# Reshaping a helical minibinder against a staphylococcal NTF2 family protein

The target was a nuclear transport factor 2 family protein from Staphylococcus, possibly a single domain of it.

Target sequence: MEGNLMELWEVTKDFISAYKERDFEKAWNLLHPEDQKIAKDFGEKDSVEKFVFQQLDQRFEKLPENTAISSRVRKNEHGVDYVLILDEKDAGHFTEPTQLFAIPLPIKESDNGYKIKLYDNEIN

The starting design was a 74-residue minibinder: VMSYDEILARLNAAFAVYWANYQRLRARSPAGDDSGEVQAELDANLDRFEAAVDQFNRDFGVFHESHLREKERQ

Predicted complex (target, then binder):
Amino acid sequence: MEGNLMELWEVTKDFISAYKERDFEKAWNLLHPEDQKIAKDFGEKDSVEKFVFQQLDQRFEKLPENTAISSRVRKNEHGVDYVLILDEKDAGHFTEPTQLFAIPLPIKESDNGYKIKLYDNEIN
Amino acid sequence: VMSYDEILARLNAAFAVYWANYQRLRARSPAGDDSGEVQAELDANLDRFEAAVDQFNRDFGVFHESHLREKERQ
């Protein structure tokens, strides 16, 4: 995922905004279609509140006031990328490892651009 | 099968460890210490938390399948 850093930042910014405002519809539209398919089994609004926002509560409690994302995106074994949310003050230093506290946010490419990807669809 | 509350509690515990380890490493190496050993420990700390996020996502998949089976029984 050597995607457009601006697009990754816009998706991340929009998702953080939706979380802070408890805007369930906005958050739903930022979810990957694979996640939407899973989440419909629990009700669209209820799934965003319970399974999307609740899992982020402790992580996003530590969000810096002014956020940036890493220019380096890390992938897990299933091709899901972690966008690293960090303090804007630290953004110019990220080419050096990690003097930093970063909040990983899973993201994956879809037909409609980058989307938040919070569930693993492949159970073994 | 773990409940959603159990899966979430494990993720939250892993994050608490991640945060506590970060704070401890910074107390040991304050004021921008850039030693490679501290940086490697910070990298490993983040890697462990990312693995915990991966595990949460897998555990949620199992929870979802259990939910579907229960729903079909009703």
């Amino acid at each position: 995922m050597e995607g457009n850093l601006m697009e990754l930042w816009e998706v991340t910014k929009d998702f953080i905004s939706a979380y802070k405002e408890r805007d369930f519809e906005k958050a739903w539209n930022l979810l990957h279609p694979e996640d939407q398919k899973i989440a419909k089994d629990f009700g669209e609004k209820d799934s965003v509140e319970k399974f999307v926002f609740q899992q982020l509560d402790q992580r996003f409690e530590k969000l810096p006031e002014n956020t940036a994302i890493s220019s380096r995106v890390r992938k897990n074994e299933h091709g899901v990328d972690y966008v690293l949310i960090l303090d804007e003050k630290d953004a110019g230093h990220f080419t050096e490892p990690t003097q930093l506290f970063a909040i990983p946010l899973p993201i994956k490419e879809s037909d409609n651009g980058y989307k938040i990807k919070l569930y693993d669809n492949e159970i073994n | 099968v773990m409940s959603y509350d159990e899966i979430l509690a494990r993720l939250n515990a892993a994050f608490a460890v991640y945060w506590a380890n970060y704070q401890r490493l910074r107390a040991r190496s304050p004021a921008g210490d850039d030693s490679g050993e501290v940086q490697a420990e910070l990298d490993a700390n983040l890697d462990r938390f990312e693995a915990a996020v991966d595990q949460f996502n897998r555990d949620f998949g199992v929870f979802h399948e259990s939910h579907l089976r229960e729903k079909e029984r009703q």

The site spanned helices, strands and loops of the target. Binder helix 1 ran along the target's helical stretch from K50 to K62 and on toward F101 and A102. Binder helix 2 crossed the target's strands at R74, Y82 and P104, then reached a hydrophobic patch formed by I38, F42, F51 and Y119, with D41 at its edge.

All structures and outcomes described here are a model's predictions, plausible but not verified by measurement. Each step was made on the working design, the best up to that point, and compared with it.

## The end of helix 1 and the tail of helix 2

Step 1 was Y22F, and predicted binding improved. The binder's tyrosine had rested against target F101, while phenylalanine kept that contact and added A102. Removing the hydroxyl may have let the ring settle against these nonpolar residues in this version of the binder. Y22F entered the working design.

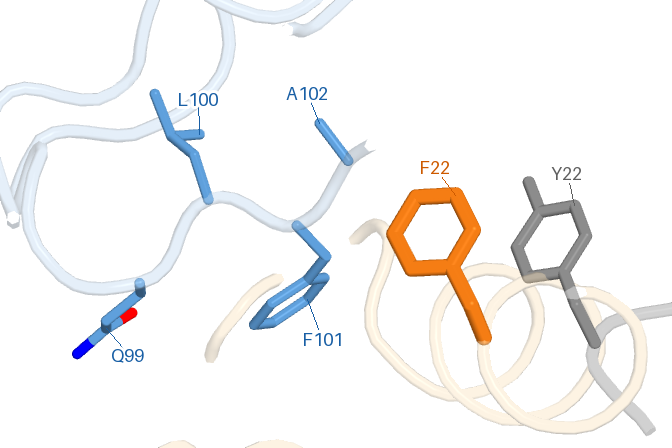
Y22F, with the old side chain in gray, the new one in orange and target residues Q99, L100, F101 and A102 in blue. These views use one predicted model apiece and draw its polar contacts as dashes; the text follows the consensus of the predictions, so the two can differ.

In step 2, N12S+H64T+K71H greatly reduced predicted binding. Binder N12 had touched target Q58, H64 had lain against I38, D41 and F42 with a hydrogen bond to D41, and K71 had bonded to the D41 backbone. The variant could not be placed reliably on the target, so its contacts were unknown. A short, branched threonine might not span the surface that histidine covered, but the three substitutions were not separated.

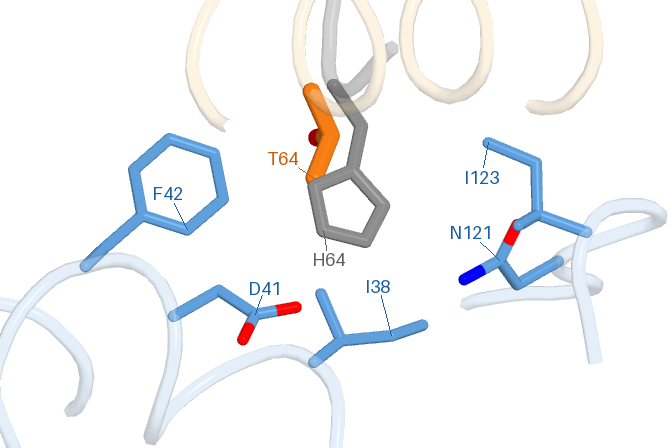
H64T near target I38, D41 and F42, with the variant overlaid on the earlier design's pose.

W19Y+D54H+L68Y, step 3, was expected to hurt binding. Binder position 19 kept target K62 but traded I103 for F101. Replacing the binder's D54 removed a negative charge near target E77 and added contact with H78, while position 68 stayed against target D41. The binder also shifted, and its L11 and Y18 lost target Q55 and P104, respectively. Any relief of charge repulsion was apparently outweighed by the other changes.

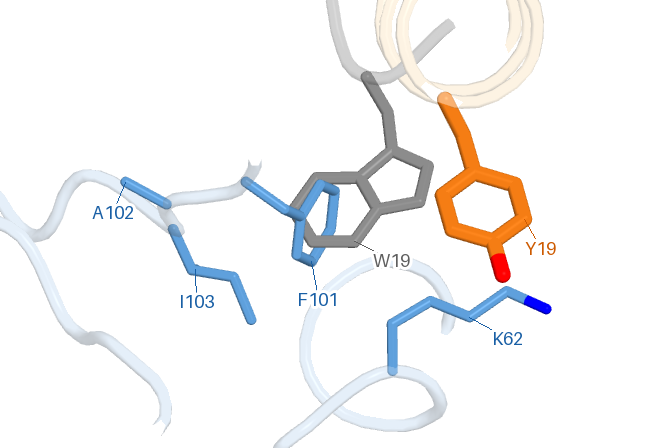
W19Y beside target K62, F101, A102 and I103.

## The strand arginines and their surroundings

Step 4, D43E, left predicted binding essentially unchanged. Both acids formed a salt bridge with target R72, suggesting that this pairing could accommodate an extra methylene. The working design kept D43.

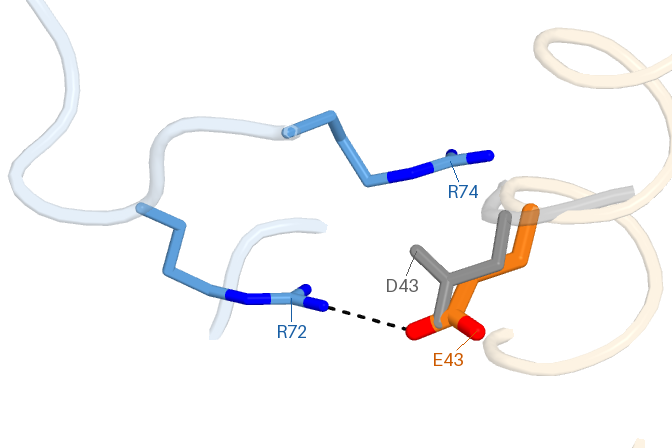
D43E with target R72 and R74.

Step 5 combined Y18S+F22L+D47K, and predicted binding fell sharply. Binder Y18 had hydrogen-bonded to the backbone of target A102 and leaned on P104, whereas serine made no lasting contact. Leucine at binder position 22 held only target F101. The charge reversal at 47 removed a salt bridge to target R74, and binder E50 lost its bridge to the same arginine. Both the missing aromatic reach and the lost charge pairing were plausible causes.

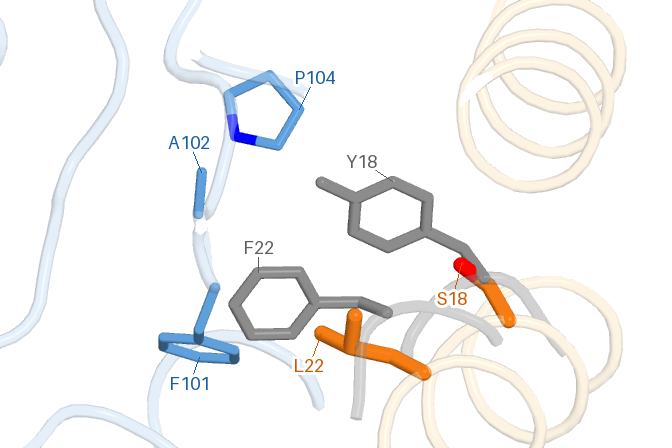
F22L and Y18S facing target F101, A102 and P104.

## Around target F42 and the Y119 loop

Y4F+V38Y+H64N followed in step 6 and was expected to hurt binding badly. Binder Y4 had contacted target K50 and F51 and hydrogen-bonded to Y119, V38 had only grazed target F101, and H64 had occupied the patch around target D41. No dependable bound arrangement emerged for the variant. The lost hydroxyl, the added bulk at 38 or the missing histidine ring could each have contributed. As in step 2, H64 had been replaced alongside other residues, so its importance remained an inference.

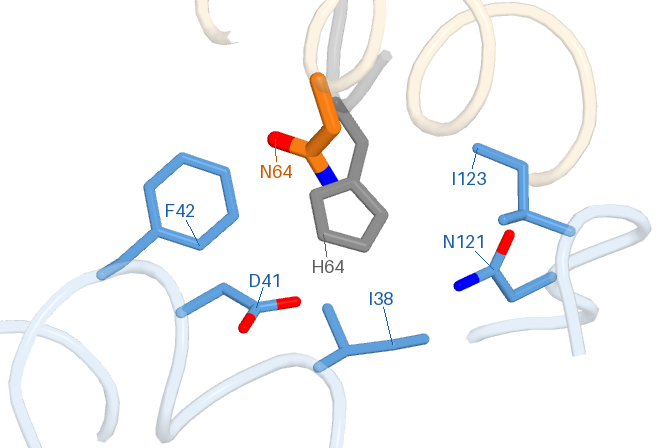
H64N near target I38, D41 and F42, with the variant superimposed on the earlier design's pose.

With N57R in step 7, predicted binding stayed about the same. Binder N57 had sat against target Y119 and D120, bonding to the D120 backbone. Arginine reached further, to target P106 and L118, and bonded to the backbones of K117, L118 and Y119. However, it brought positive charge near target K117, and the binder shifted, losing the bond from its Y4 to target Y119. These gains and costs may have cancelled, and N57 was retained.

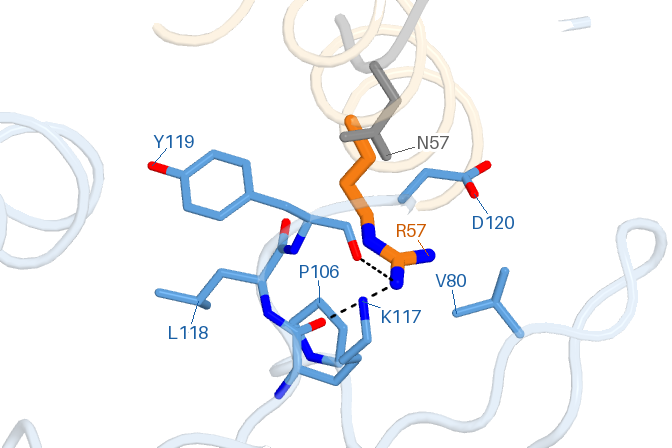
N57R among target P106, K117, L118, Y119 and D120.

Step 8 tried N57H, which reduced predicted binding. Histidine touched target L118, Y119 and D120, and its backbone hydrogen bond went to L118 instead of D120. Elsewhere, binder Y4 lost its bond to target Y119 and W19 lost target I103. The rigid ring may have disturbed the fit without arginine's compensating reach along the loop.

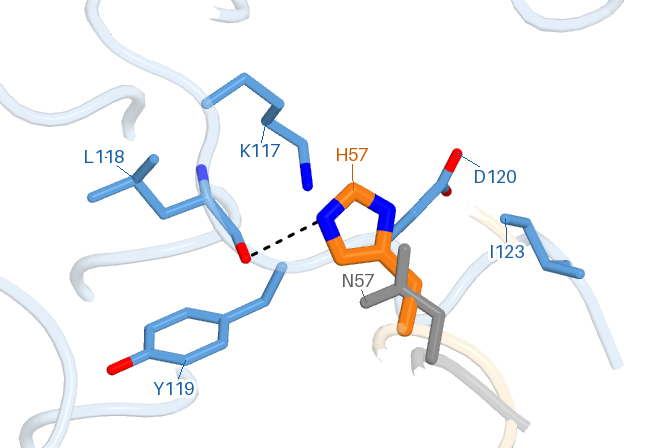
N57H against target L118, Y119 and D120.

F56W, in step 9, was expected to hurt binding. Binder F56 had contacted both target Q55 and Y119, but tryptophan kept only Y119, and the hydrogen bond from binder Y4 to that tyrosine disappeared. The larger ring probably fitted less well between the target's helix and loop.

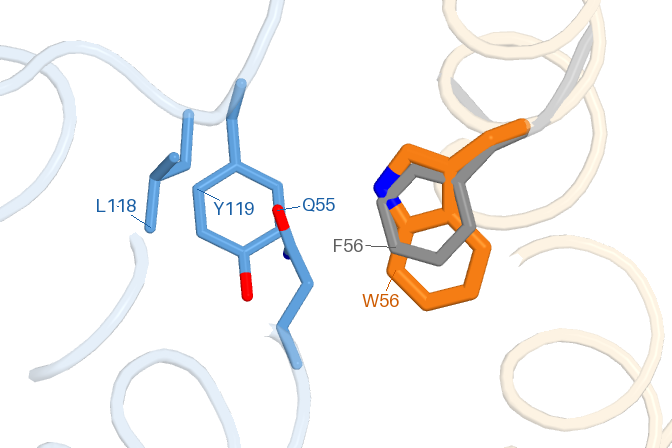
F56W with target Q55, L118 and Y119.

## The outer loop and the strand face

Step 10 introduced S35L and improved predicted binding. The binder's serine had made no persistent contact, and leucine only brushed target T95 and T98, while binder L8 lost target Q54. These contacts did not explain the gain, although leucine's stronger preference for helices may have steadied helix 2. S35L joined Y22F in the working design.

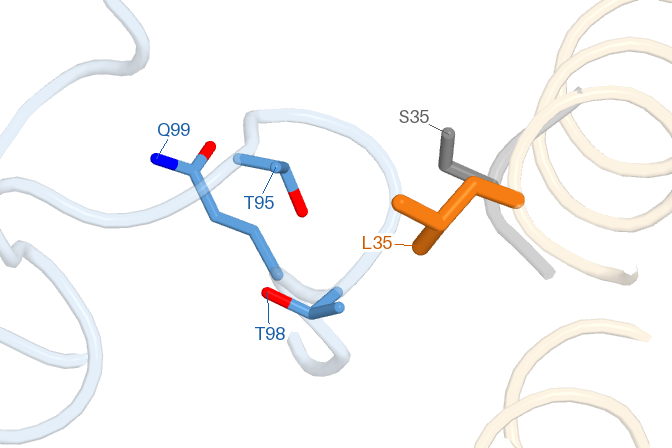
S35L near target T95, T98 and Q99.

Step 11, P30Y+E50L+G61K, was expected to help binding. Where binder P30 had made no stable contact, tyrosine lay against target D90, H93 and L100 and hydrogen-bonded to D90. Leucine at binder position 50 gave up the salt bridge to target R74, kept Y82 and added P104, placing a nonpolar side chain against ring surfaces. Binder G61 had only skimmed target N121, whereas lysine bonded to the backbone of I123.

The interface thus widened, while binder D47 still paired with target R74. Replacing proline and glycine may also have favored the helices. No substitution could be credited alone, and all three were carried forward.

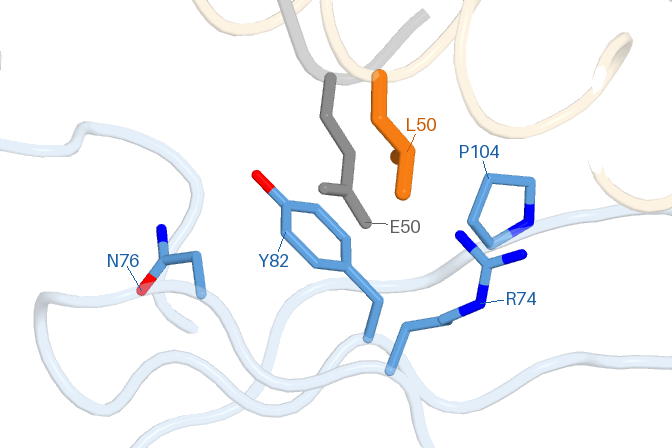
E50L over target R74, Y82 and P104.

## The target helix from Q54 to K62

L8P, step 12, strongly reduced predicted binding. Binder L8 had touched target Q54 and Q55, and proline kept only Q54. Binder F56 also lost target Q55, and Y4 lost its bond to target Y119. Proline lacks the backbone NH needed for helical hydrogen bonding, so a distorted helix 1 was a likely cause.

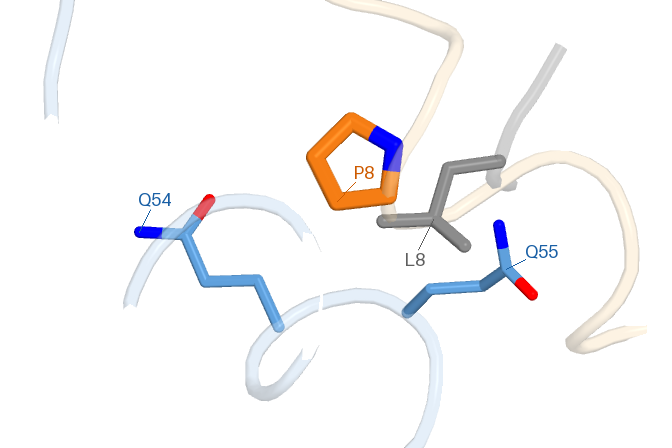
L8P beside target Q54 and Q55.

After F15D in step 13, predicted binding was about level. The binder's phenylalanine had lain along target Q58, R59 and K62. Aspartate instead hydrogen-bonded to Q58 and formed a salt bridge with K62. These long target side chains offer both aliphatic stems and polar tips, which may explain why such different partners served similarly. F15 stayed in the working design.

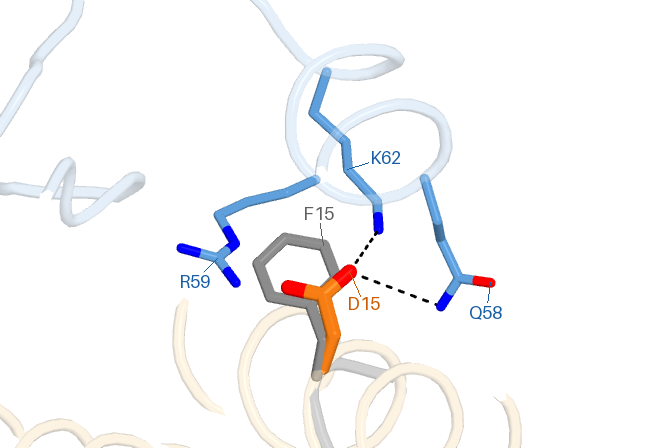
F15D with target Q58, R59 and K62.

Step 14 made F15E+S29H+V53R, and predicted binding was reduced. Glutamate at binder position 15 formed a salt bridge with target R59 but lost K62. Binder S29 had bonded to target H93 and touched F94, while histidine met T98 and L100 instead. At binder position 53, valine's glancing contact with target Y82 gave way to an arginine that lay against Y82 and P106 and bonded to Q55 and the L118 backbone, but sat close to R59. That repulsion, or the lost H93 bond, may have outweighed the new interactions.

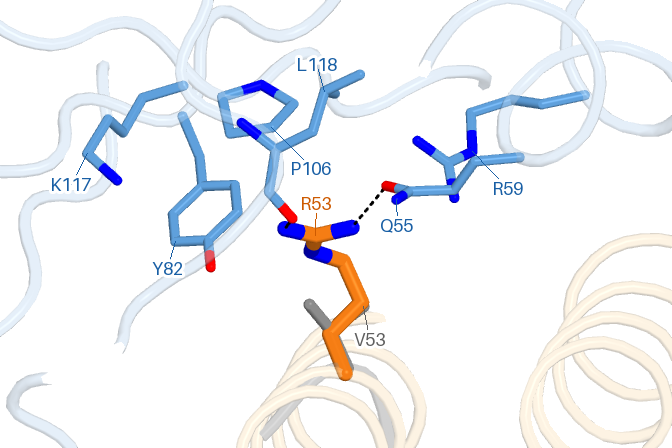
V53R among target Q55, R59, Y82, P106 and L118.

## The L100 to A102 stretch and the helix 2 contacts

W19Y+F22L+N57W was step 15, and it was expected to hurt binding. The smaller side chains at binder positions 19 and 22 lost target A102 and L100, respectively. Tryptophan at 57 spread onto target V80, P106 and L118 and moved the backbone hydrogen bond from D120 to L118. Binder Y4, L8 and Y30 also lost interactions. Broader coverage at one position did not make a better design, though the source of the loss was unresolved.

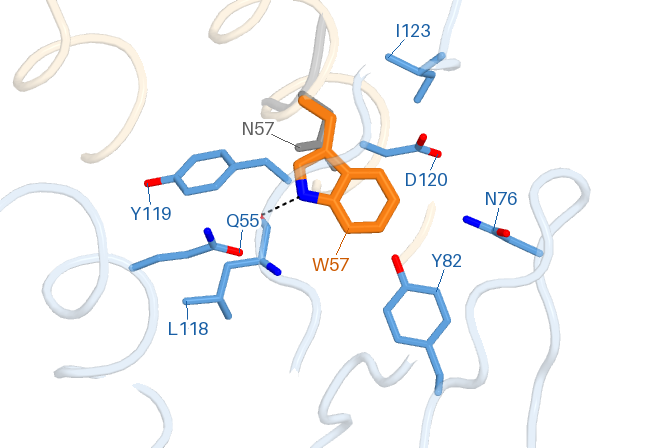
N57W near target Y82, L118, Y119, D120 and I123.

Step 16, F22M, made little difference to predicted binding. Methionine kept target F101 and A102 but lost L100, and nearby contacts rearranged, with binder W19 exchanging target A102 for I103. A flexible hydrophobic chain seemed an adequate replacement for the ring, but it was not adopted.

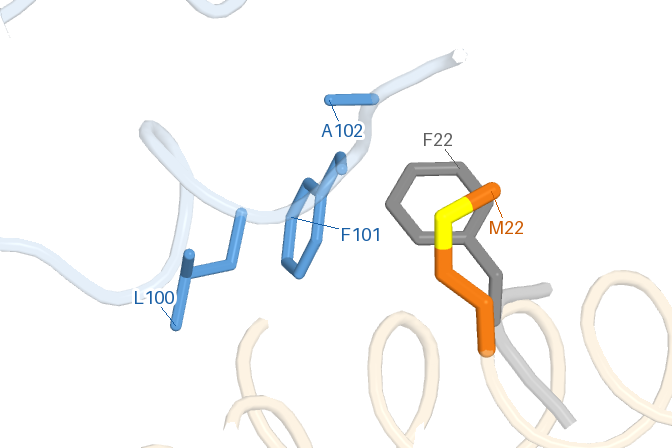
F22M against target L100, F101 and A102.

In step 17, F22Y restored the starting residue and left predicted binding about unchanged. Tyrosine lost target L100 but touched both F101 and A102, whereas in the starting design it had reached only F101. The advantage of phenylalanine in step 1 therefore appeared to depend on the rest of the binder, which had since changed. The working design kept F22.

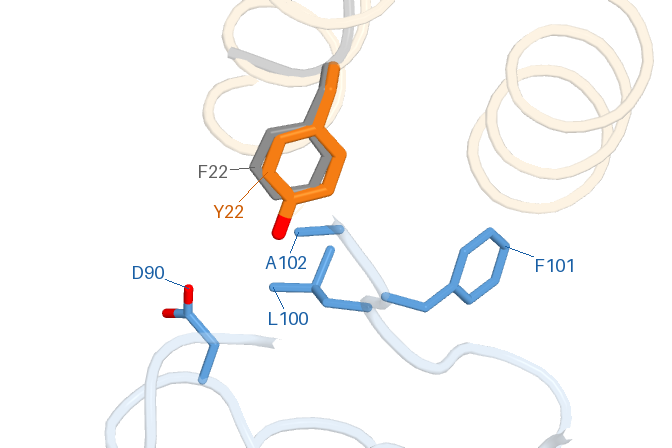
F22Y with target D90, L100, F101 and A102.

L68M, step 18, was expected neither to help nor to hurt. Either side chain rested on target D41, and the loss of contact between binder H64 and target I38 carried no evident cost. This peripheral position seemed tolerant of a similar hydrophobic residue, and L68 remained.

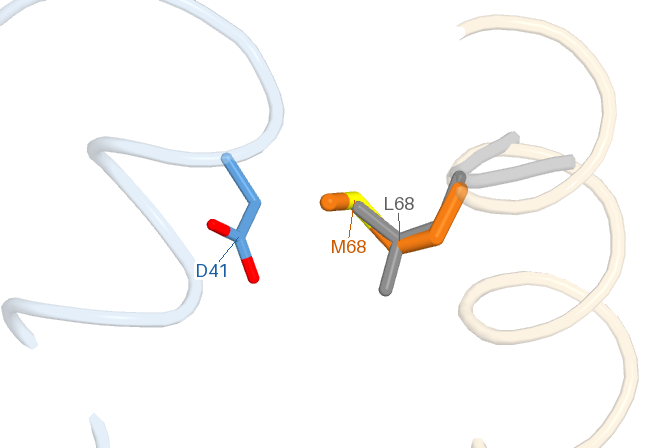
L68M next to target D41.

Step 19 tested F22Y+L50Q+F56Y, which reduced predicted binding. Binder position 22 again lost target L100, and glutamine at 50 kept target Y82 but lost P104. Tyrosine at 56 gained a hydrogen bond to target Q55 but left Y119, which also lost its bond to binder Y4. Because F22Y alone had been neutral, the added polarity at 50, 56 or both was the likelier cause.

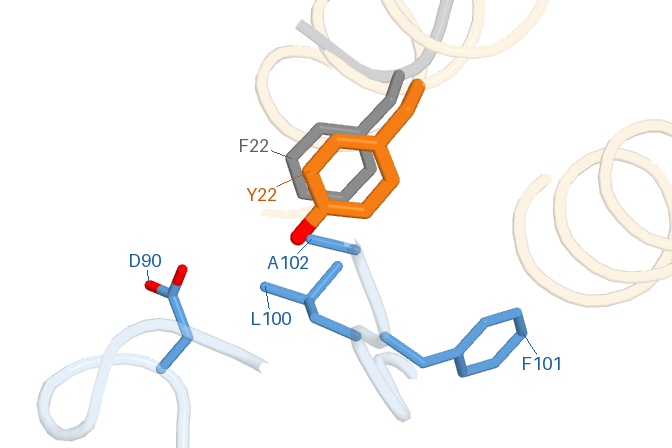
F22Y in the combined variant, near target D90, L100, F101 and A102.

## The whole interface

The best design was the working design from step 11, carrying Y22F+P30Y+S35L+E50L+G61K. Its predicted binding was greatly improved over the start, and its interface was modelled with confidence.

Final sequence: VMSYDEILARLNAAFAVYWANFQRLRARSYAGDDLGEVQAELDANLDRFLAAVDQFNRDFKVFHESHLREKERQ

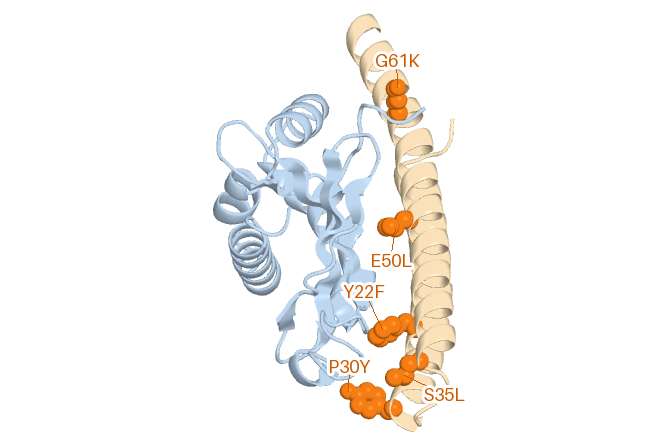
The final complex, with the target in pale blue, the binder in pale orange and side chains that differ from the start as orange spheres.

On binder helix 1, the predictions favor a largely aromatic and hydrophobic face. Y4 and L8 met the target helix, while Y18, W19 and F22 gathered around target A102. Position 22 accepted phenylalanine, methionine or tyrosine in the final background, and position 15 accepted either phenylalanine or an aspartate paired with target K62.

On binder helix 2, they favor acids at 43 and 47 opposite target R72 and R74, phenylalanine at 56, and asparagine or arginine at 57 to bond with the target's loop backbone. Binder F60, F63 and H64 covered the patch around target F42, although none was varied alone. Leucine at 35 was expected to help, as was the combination of Y30, L50 and K61.

The predictions argue against proline at binder position 8, tryptophan at 56 and histidine at 57. Less directly, the combined substitutions warn against replacing H64, shrinking Y18 or W19, reversing the charge at 47, and adding polarity at 50 and 56 together. Extra contacts were not enough in themselves, and the modelled fit often suffered when they came at the expense of existing ones.